A tryptophan sat in the target site, on a short strand leading into an asparagine-rich loop. The target was a carbohydrate-binding protein from Eubacteriales, and facing it was a 75-residue minibinder.

Target sequence: MAKKSYDENGVLLSKKTLYSGDIIKVTYTGLLVQSGASGVFLHVGFGDKWENPSLIPMNYENGVFTADIEILNYKEFGICFKDTAENWDNNSGNNYVFSISKKPVKKETAKKKEGSTAEKTTKAKTKAKVKAKTI

Starting binder: SLSNYRITLNLPPEDQPKSEEEREELRREVLRRAEERGVKPGQEFEVTVRGERYLARYRLLKNQVAFFARKLPPQ

The predicted pose of the binder on its target:
Amino acid sequence: MAKKSYDENGVLLSKKTLYSGDIIKVTYTGLLVQSGASGVFLHVGFGDKWENPSLIPMNYENGVFTADIEILNYKEFGICFKDTAENWDNNSGNNYVFSISKKPVKKETAKKKEGSTAEKTTKAKTKAKVKAKTI
Amino acid sequence: SLSNYRITLNLPPEDQPKSEEEREELRREVLRRAEERGVKPGQEFEVTVRGERYLARYRLLKNQVAFFARKLPPQ
């Protein structure tokens, strides 16, 4: 249901196993690019209700559009694309849907092998993260 | 003939039909209307499905015919 390759649609992610907190790159060369779009926006939504939606201008270079997104704490997310002329590529209304994996719970297996765990690395992520505010 | 290609129908999220059945009906109707009227790539044309009016056009791509459509306001 969720999670499948969309390579033939020109939709690629920089990682195949996705965890909450990951910052990943979306690479797009699909329908809108093939149709001659000069600008593309990445639309993102999480969960089965399209929560925490955002619309992110993609960077263009050499026929390829890219954008970074942060994976939120949900079981899945979806993406789709629109161009500057309001044409959409949303996989015929189904969107491009990807599963978000649960991180393994760290266990103390045997006698204290490694003491430290559960250190969440929260780098300064508010940088280029464009707001999803719409006009 | 356009029917020799894979046909995709692409709408804004706010314009998506409420059911997959209605969406498939719209997909068939855009194809039917385009063929009936000899619509050329890029040329806009109207269809009506279940009382909703849409403005559509298509592009002929390597291995698909991509229809782009949006709802029109009521008249």
């Amino acid at each position: 249901m969720a999670k499948k390759s969309y390579d033939e649609n020109g939709v690629l992610l920089s990682k195949k196993t996705l965890y909450s907190g990951d910052i990943i790159k979306v690479t797009y060369t699909g329908l809108l690019v093939q149709s001659g779009a000069s600008g593309v926006f990445l639309h993102v939504g999480f969960g089965d209700k399209w929560e925490n939606p955002s619309l992110i201008p993609m960077n263009y270079e050499n026929g390829v559009f890219t954008a970074d997104i942060e994976i939120l704490n949900y079981k899945e997310f979806g993406i789709c694309f629109k161009d500057t002329a309001e044409n959409w590529d949303n996989n015929s209304g189904n969107n491009y849907v990807f599963s978000i994996s649960k991180k393994p719970v760290k266990k103390e297996t045997a006698k204290k092998k490694e003491g430290s765990t559960a250190e969440k690395t929260t780098k300064a992520k508010t940088k280029a993260k464009v707001k999803a505010k719409t006009i | 003939s356009l029917s020799n290609y894979r046909i995709t129908l692409n709408l804004p999220p706010e314009d998506q039909p409420k059911s997959e059945e209605e969406r498939e009906e719209l997909r068939r109707e855009v194809l039917r209307r385009a063929e009936e009227r000899g619509v050329k790539p890029g040329q806009e044309f109207e269809v009506t499905v279940r009382g909703e009016r849409y403005l559509a056009r298509y592009r002929l791509l390597k291995n698909q015919v991509a229809f782009f459509a949006r709802k029109l306001p009521p008249q």

At the start, binder Pro12 and Pro13 rested on that tryptophan, Trp88. Binder Leu11 and Arg23 hydrogen-bonded to the target loop, and Arg57 to target Asn87. Binder Arg59, Leu61 and Phe68 covered the target's surface from Leu31 to Ser35.

Each step mutated the parent, meaning the best binder so far. All structures and binding effects here were computed, and only experiments could confirm them.

## Step 1: positions 11 and 23

With tyrosine in place of Leu11 and lysine in place of Arg23, predicted affinity decreased sharply. Leu11 had bonded through its backbone to target Asn90, and Arg23 to the backbone of target Ser92. The variant had no reliable pose, so the cause remained unclear.

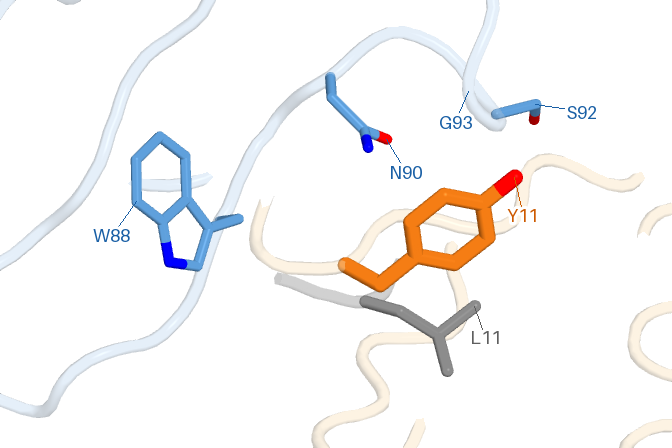
Tyrosine (orange) in place of binder Leu11 (gray), with target Trp88, Asn90, Ser92 and Gly93 in blue. In every panel, a dashed line is a polar contact in that particular model; the text follows the consensus of the predictions, so the two can differ.

## Step 2: positions 11 and 57

Alanine in place of Leu11 and glutamine in place of Arg57 made predicted binding far weaker. No dependable complex emerged. Alanine could in principle keep the backbone bond to target Asn90, so perhaps leucine's bulk mattered, or Arg57's hydrogen bond to target Asn87.

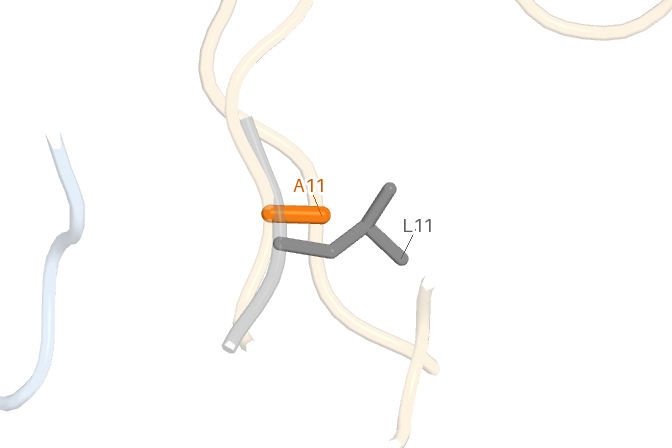
Alanine in place of binder Leu11.

## Step 3: positions 10, 12 and 23

Next came isoleucine in place of Asn10, tryptophan in place of Pro12 and asparagine in place of Arg23. Computed binding went down steeply, and the binder's placement became uncertain. Proline's rigid ring may have suited target Trp88, and asparagine may have lacked arginine's reach toward target Ser92.

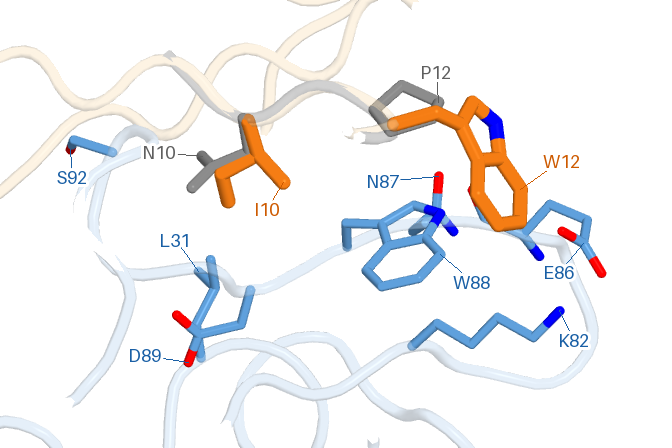
Tryptophan in place of Pro12 and isoleucine in place of Asn10, overlaid on the parent's pose near target Leu31 and Trp88.

## Step 4: positions 16 and 68

With tyrosine in place of Gln16 and isoleucine in place of Phe68, predicted affinity increased greatly, and this became the parent. Glutamine had only grazed the target loop. Tyrosine lay against its Asn90, Ser92 and Gly93, hydrogen-bonding to Asn90 and the Gly93 backbone. Isoleucine kept target Leu31 and Asn87 but released Leu32.

The pose shifted. The backbone of binder Leu9 bonded to target Ser92, and binder Asn10 to the backbone of target Asn90 and Asn91, while binder Arg23 and Arg57 lost their hydrogen bonds. A broad ring at 16 and a smaller side chain at 68 may together have seated the binder better.

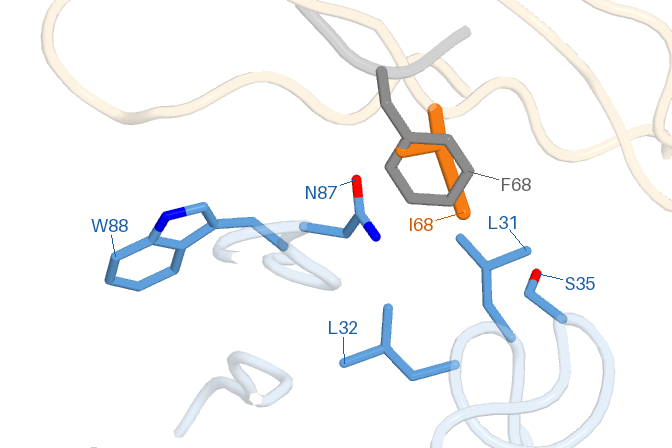
Isoleucine in place of Phe68, near target Leu31, Leu32 and Asn87.

## Step 5: positions 8, 12 and 66

Histidine in place of Thr8, tyrosine in place of Pro12 and valine in place of Ala66 left the modelled interaction much weaker. Thr8 had brushed target Ser92, while Pro12 met target Trp88 and Ala66 met target Leu31. Larger side chains may have crowded these spots, though no trustworthy pose showed it.

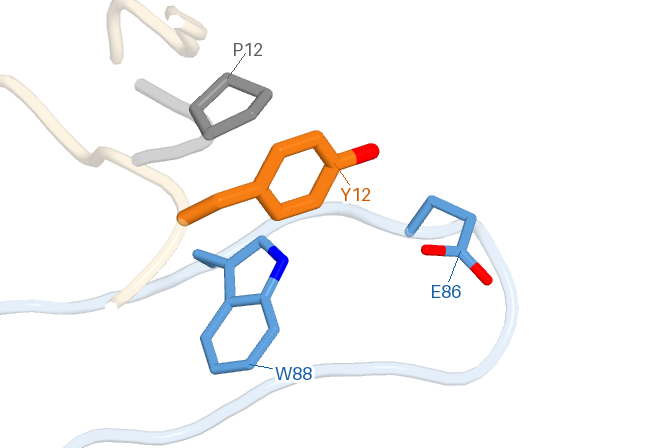
Tyrosine in place of Pro12, beside target Glu86 and Trp88.

## Step 6: positions 10, 11 and 64

A binder with glutamine in place of Asn10, phenylalanine in place of Leu11 and arginine in place of Gln64 was predicted to bind far more weakly. Asn10 and Leu11 had hydrogen-bonded to the target loop, and Gln64 to the backbone of target Glu8. The new complex was too uncertain to show which bonds survived.

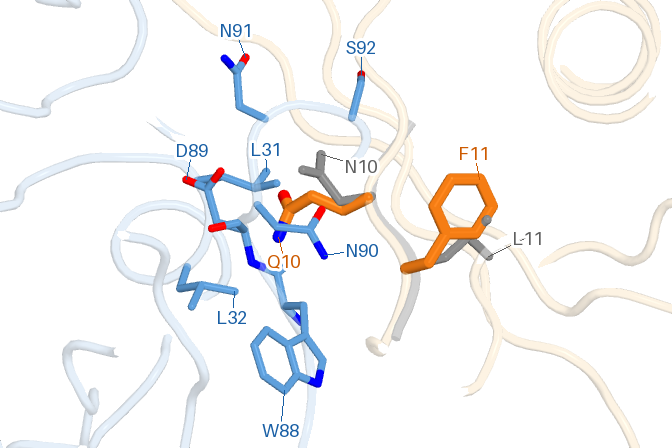
Glutamine in place of Asn10 and phenylalanine in place of Leu11, overlaid on the parent's pose near target Asp89 through Ser92.

## Step 7: positions 6, 16 and 59

Tyrosine in place of Arg6, phenylalanine in place of Tyr16 and valine in place of Arg59 made predicted binding stronger, and all were carried forward. Phenylalanine kept the ring's packing on the target loop without tyrosine's hydrogen bonds, suggesting that the hydroxyl was dispensable. Valine held target Leu31 but left Ser35.

Position 6 traded a salt bridge with target Glu8 for a faint touch on Asn91, and binder Asn10 lost its bond to target Ser92. These changes were mostly losses and did not explain the gain.

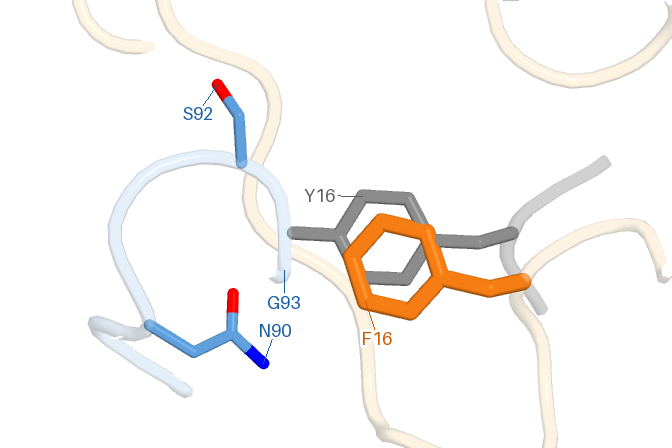
Phenylalanine in place of Tyr16, beside target Asn90, Ser92 and Gly93.

## Step 8: positions 10 and 68

With glutamine in place of Asn10 and phenylalanine in place of Ile68, computed binding went down sharply. In a shifted pose, glutamine lost target Asp89 and Asn91 but bonded to Ser92, while phenylalanine added target Leu32 and Ser35. Binder Arg57 regained its bond to target Asn87, and binder Val59 left target Leu31. The larger residues may have displaced a better fit.

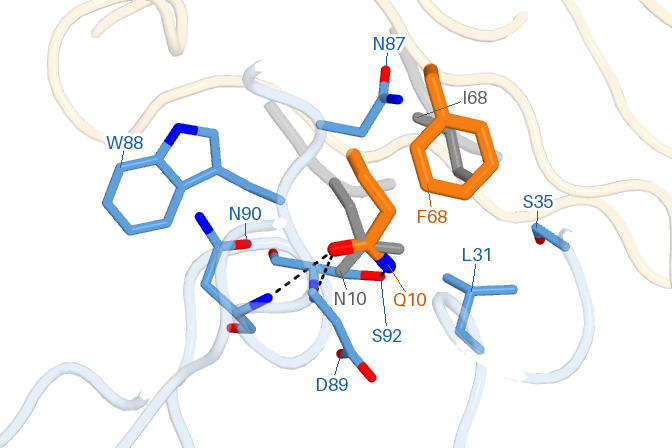
Glutamine in place of Asn10 and phenylalanine in place of Ile68, near target Leu31, Asn87 and Asn90.

## Step 9: positions 16 and 64

Glutamate in place of Phe16 and isoleucine in place of Gln64 decreased predicted affinity. Glutamate only skimmed the loop that the ring had covered. Isoleucine sat more closely against target Glu8 and Asn9, and a shifted pose added contacts with target Ser92, but these apparently could not make up for the ring.

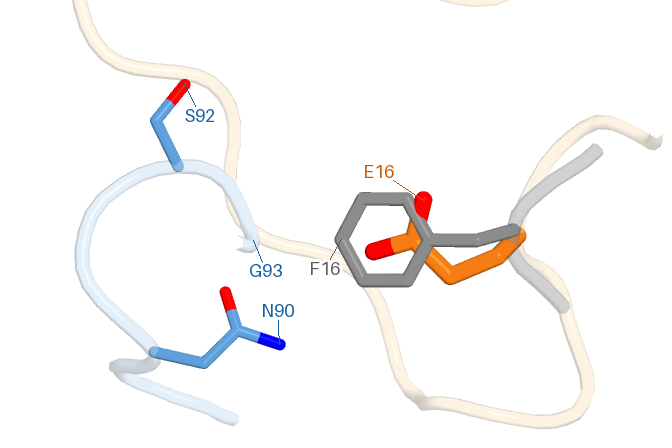
Glutamate in place of Phe16, near target Asn90, Ser92 and Gly93.

## Step 10: positions 16, 31 and 59

Here the binder took asparagine in place of Phe16, glutamate in place of its own Leu31 and arginine in place of Val59. The modelled interaction got far weaker, with no credible pose. The ring covering the target loop was gone. Binder Leu31 had made no steady target contact, so a charge there may instead have disturbed the fold.

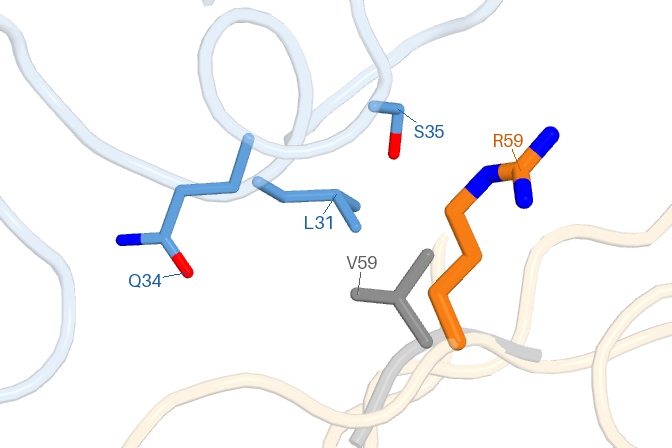
Arginine in place of Val59, near target Leu31, Gln34 and Ser35.

## Step 11: positions 10, 52 and 68

Glutamine in place of Asn10, valine in place of Glu52 and phenylalanine in place of Ile68 gave much weaker predicted binding. Position 52 had no lasting target contact before or after. As in step 8, the pose moved, position 10 lost target Asp89 and Asn91, and binder Val59 lost target Leu31, pointing to the shared pair of mutations.

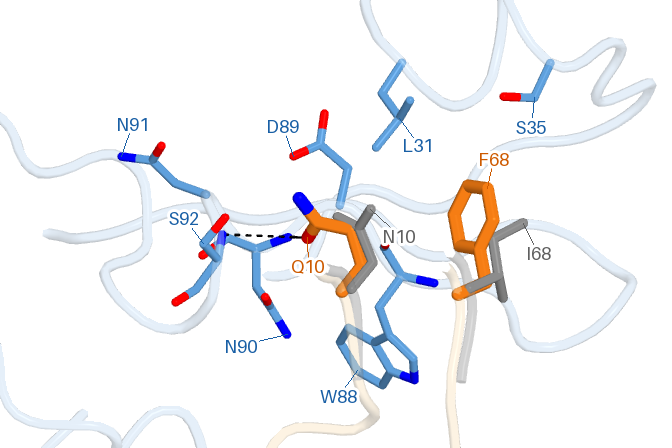
Glutamine in place of Asn10 and phenylalanine in place of Ile68, with the parent overlaid on the new pose near target Leu31 and Asn90.

## Step 12: positions 10 and 57

With leucine in place of Asn10 and histidine in place of Arg57, predicted affinity decreased greatly. The binder could not be placed reliably. Arg57 had been marginal in this parent, so the likelier cause was leucine, which lacked asparagine's amide for bonding to the target backbone.

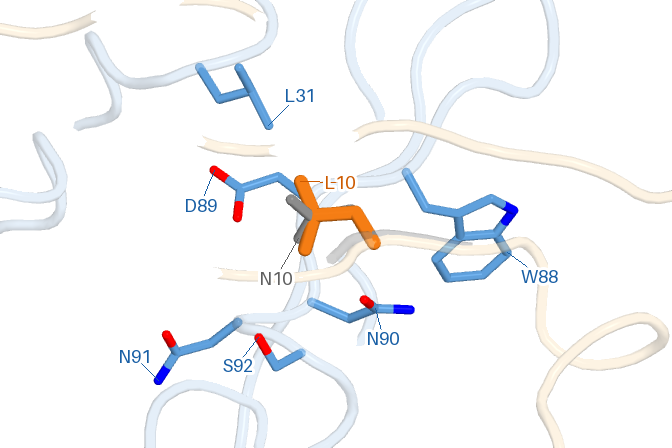
Leucine in place of Asn10, overlaid on the parent's pose near target Asp89, Asn90 and Asn91.

## Step 13: positions 57, 59 and 64

Threonine in place of Arg57, arginine in place of Val59 and glycine in place of Gln64 sent computed binding down. Arg59 kept target Leu31 and added Ser35, while positions 57 and 64 lost only faint contacts. Compact, nonpolar valine may have suited target Leu31 better, but the contacts did not settle it.

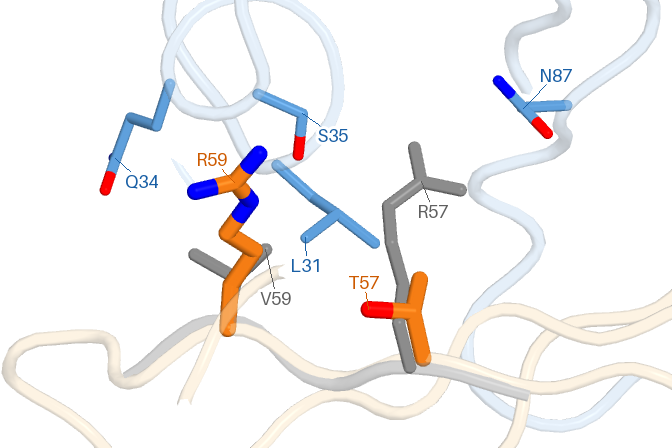
Arginine in place of Val59 and threonine in place of Arg57, near target Leu31, Ser35 and Asn87.

## Step 14: positions 11 and 16

Given isoleucine in place of Leu11 and tyrosine in place of Phe16, the binder was predicted to bind much more weakly. The contacts offered no explanation: isoleucine kept the backbone bond to target Asn90, and tyrosine restored its loop hydrogen bonds. Since an earlier parent had carried tyrosine, isoleucine's branching near the backbone was a plausible cause of both the decline and an accompanying shift in pose.

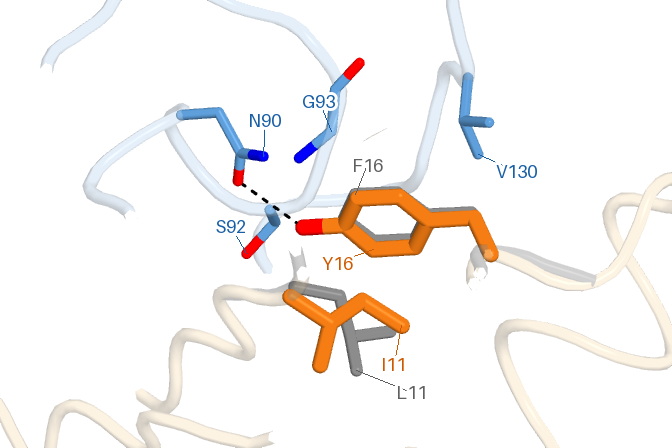
Tyrosine in place of Phe16 and isoleucine in place of Leu11, with the parent overlaid on the new pose near target Asn90, Ser92 and Gly93.

## Step 15: positions 10, 11 and 59

Threonine in place of Asn10, tryptophan in place of Leu11 and histidine in place of Val59 made the modelled interaction far weaker. No convincing pose remained. Threonine may have been too short for asparagine's loop bonds, while the other mutations may have disturbed contacts with target Asn90 and Leu31.

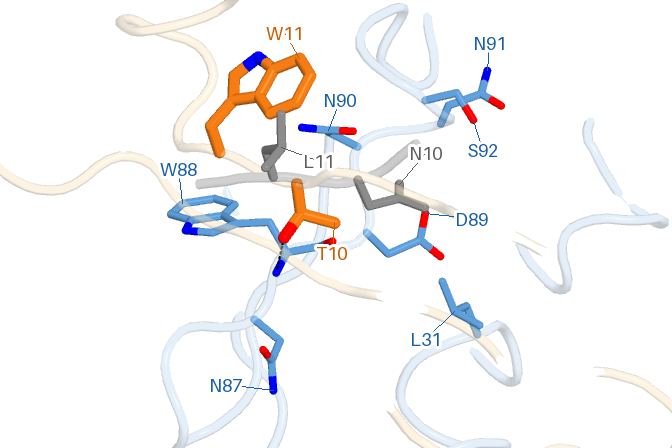
Threonine in place of Asn10 and tryptophan in place of Leu11, near target Trp88 through Ser92.

## Step 16: positions 10, 64 and 68

With leucine in place of Asn10, arginine in place of Gln64 and lysine in place of Ile68, computed binding went down steeply. The pose was unresolved, but the chemistry suggested a mismatch: a nonpolar group where asparagine had bonded to the target loop, and a charge where isoleucine had met target Leu31.

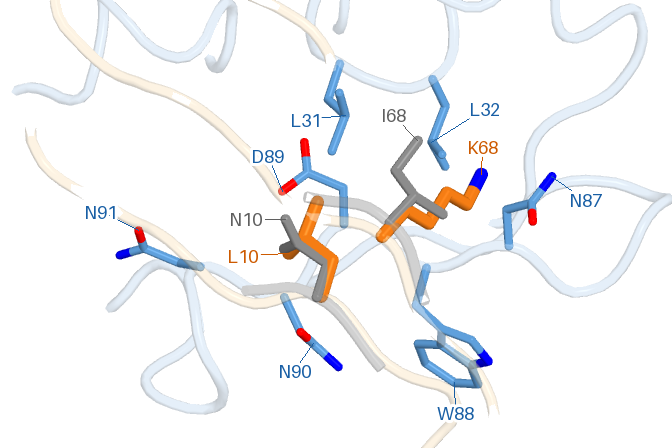
Leucine in place of Asn10 and lysine in place of Ile68, overlaid on the parent's pose near target Leu31, Asn87 and Asn90.

## What the target wanted

The best design came from step 7 and was predicted to bind far more tightly than the start. It carried tyrosine in place of Arg6, phenylalanine in place of Gln16, valine in place of Arg59 and isoleucine in place of Phe68.

Final binder: SLSNYYITLNLPPEDFPKSEEEREELRREVLRRAEERGVKPGQEFEVTVRGERYLARYVLLKNQVAFIARKLPPQ

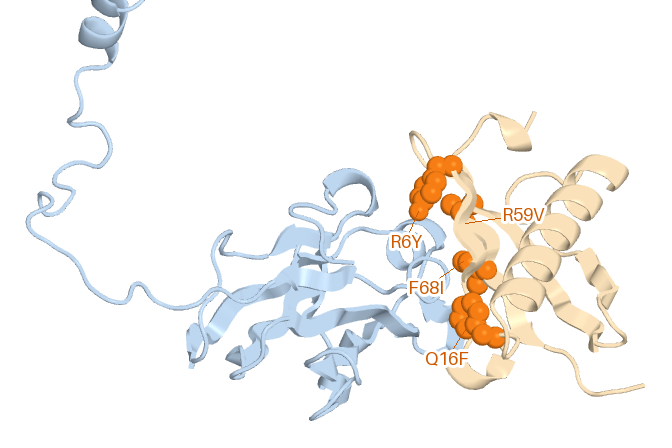
The final complex, with the target pale blue, the binder pale orange and side chains that differ from the start as orange spheres.

Mutations always came in groups, so each preference was an inference. Along the target loop from Asn90 to Gly93, the predictions favored an aromatic ring at binder position 16, the short amide of Asn10, and backbone hydrogen bonds from Leu9 and Leu11. They favored keeping binder Pro12 and Pro13 on target Trp88, and compact nonpolar residues, Val59, Ala66 and Ile68, around target Leu31. Binder Leu61 rested on target Gln34 but was never varied.

The predictions disfavored every combination that replaced binder Asn10, Leu11 or Pro12, removed the ring at 16, or put bulk or charge back at 59 or 68. Extra hydrogen bonds alone did not ensure stronger predicted binding; the fit along the loop appeared to matter more.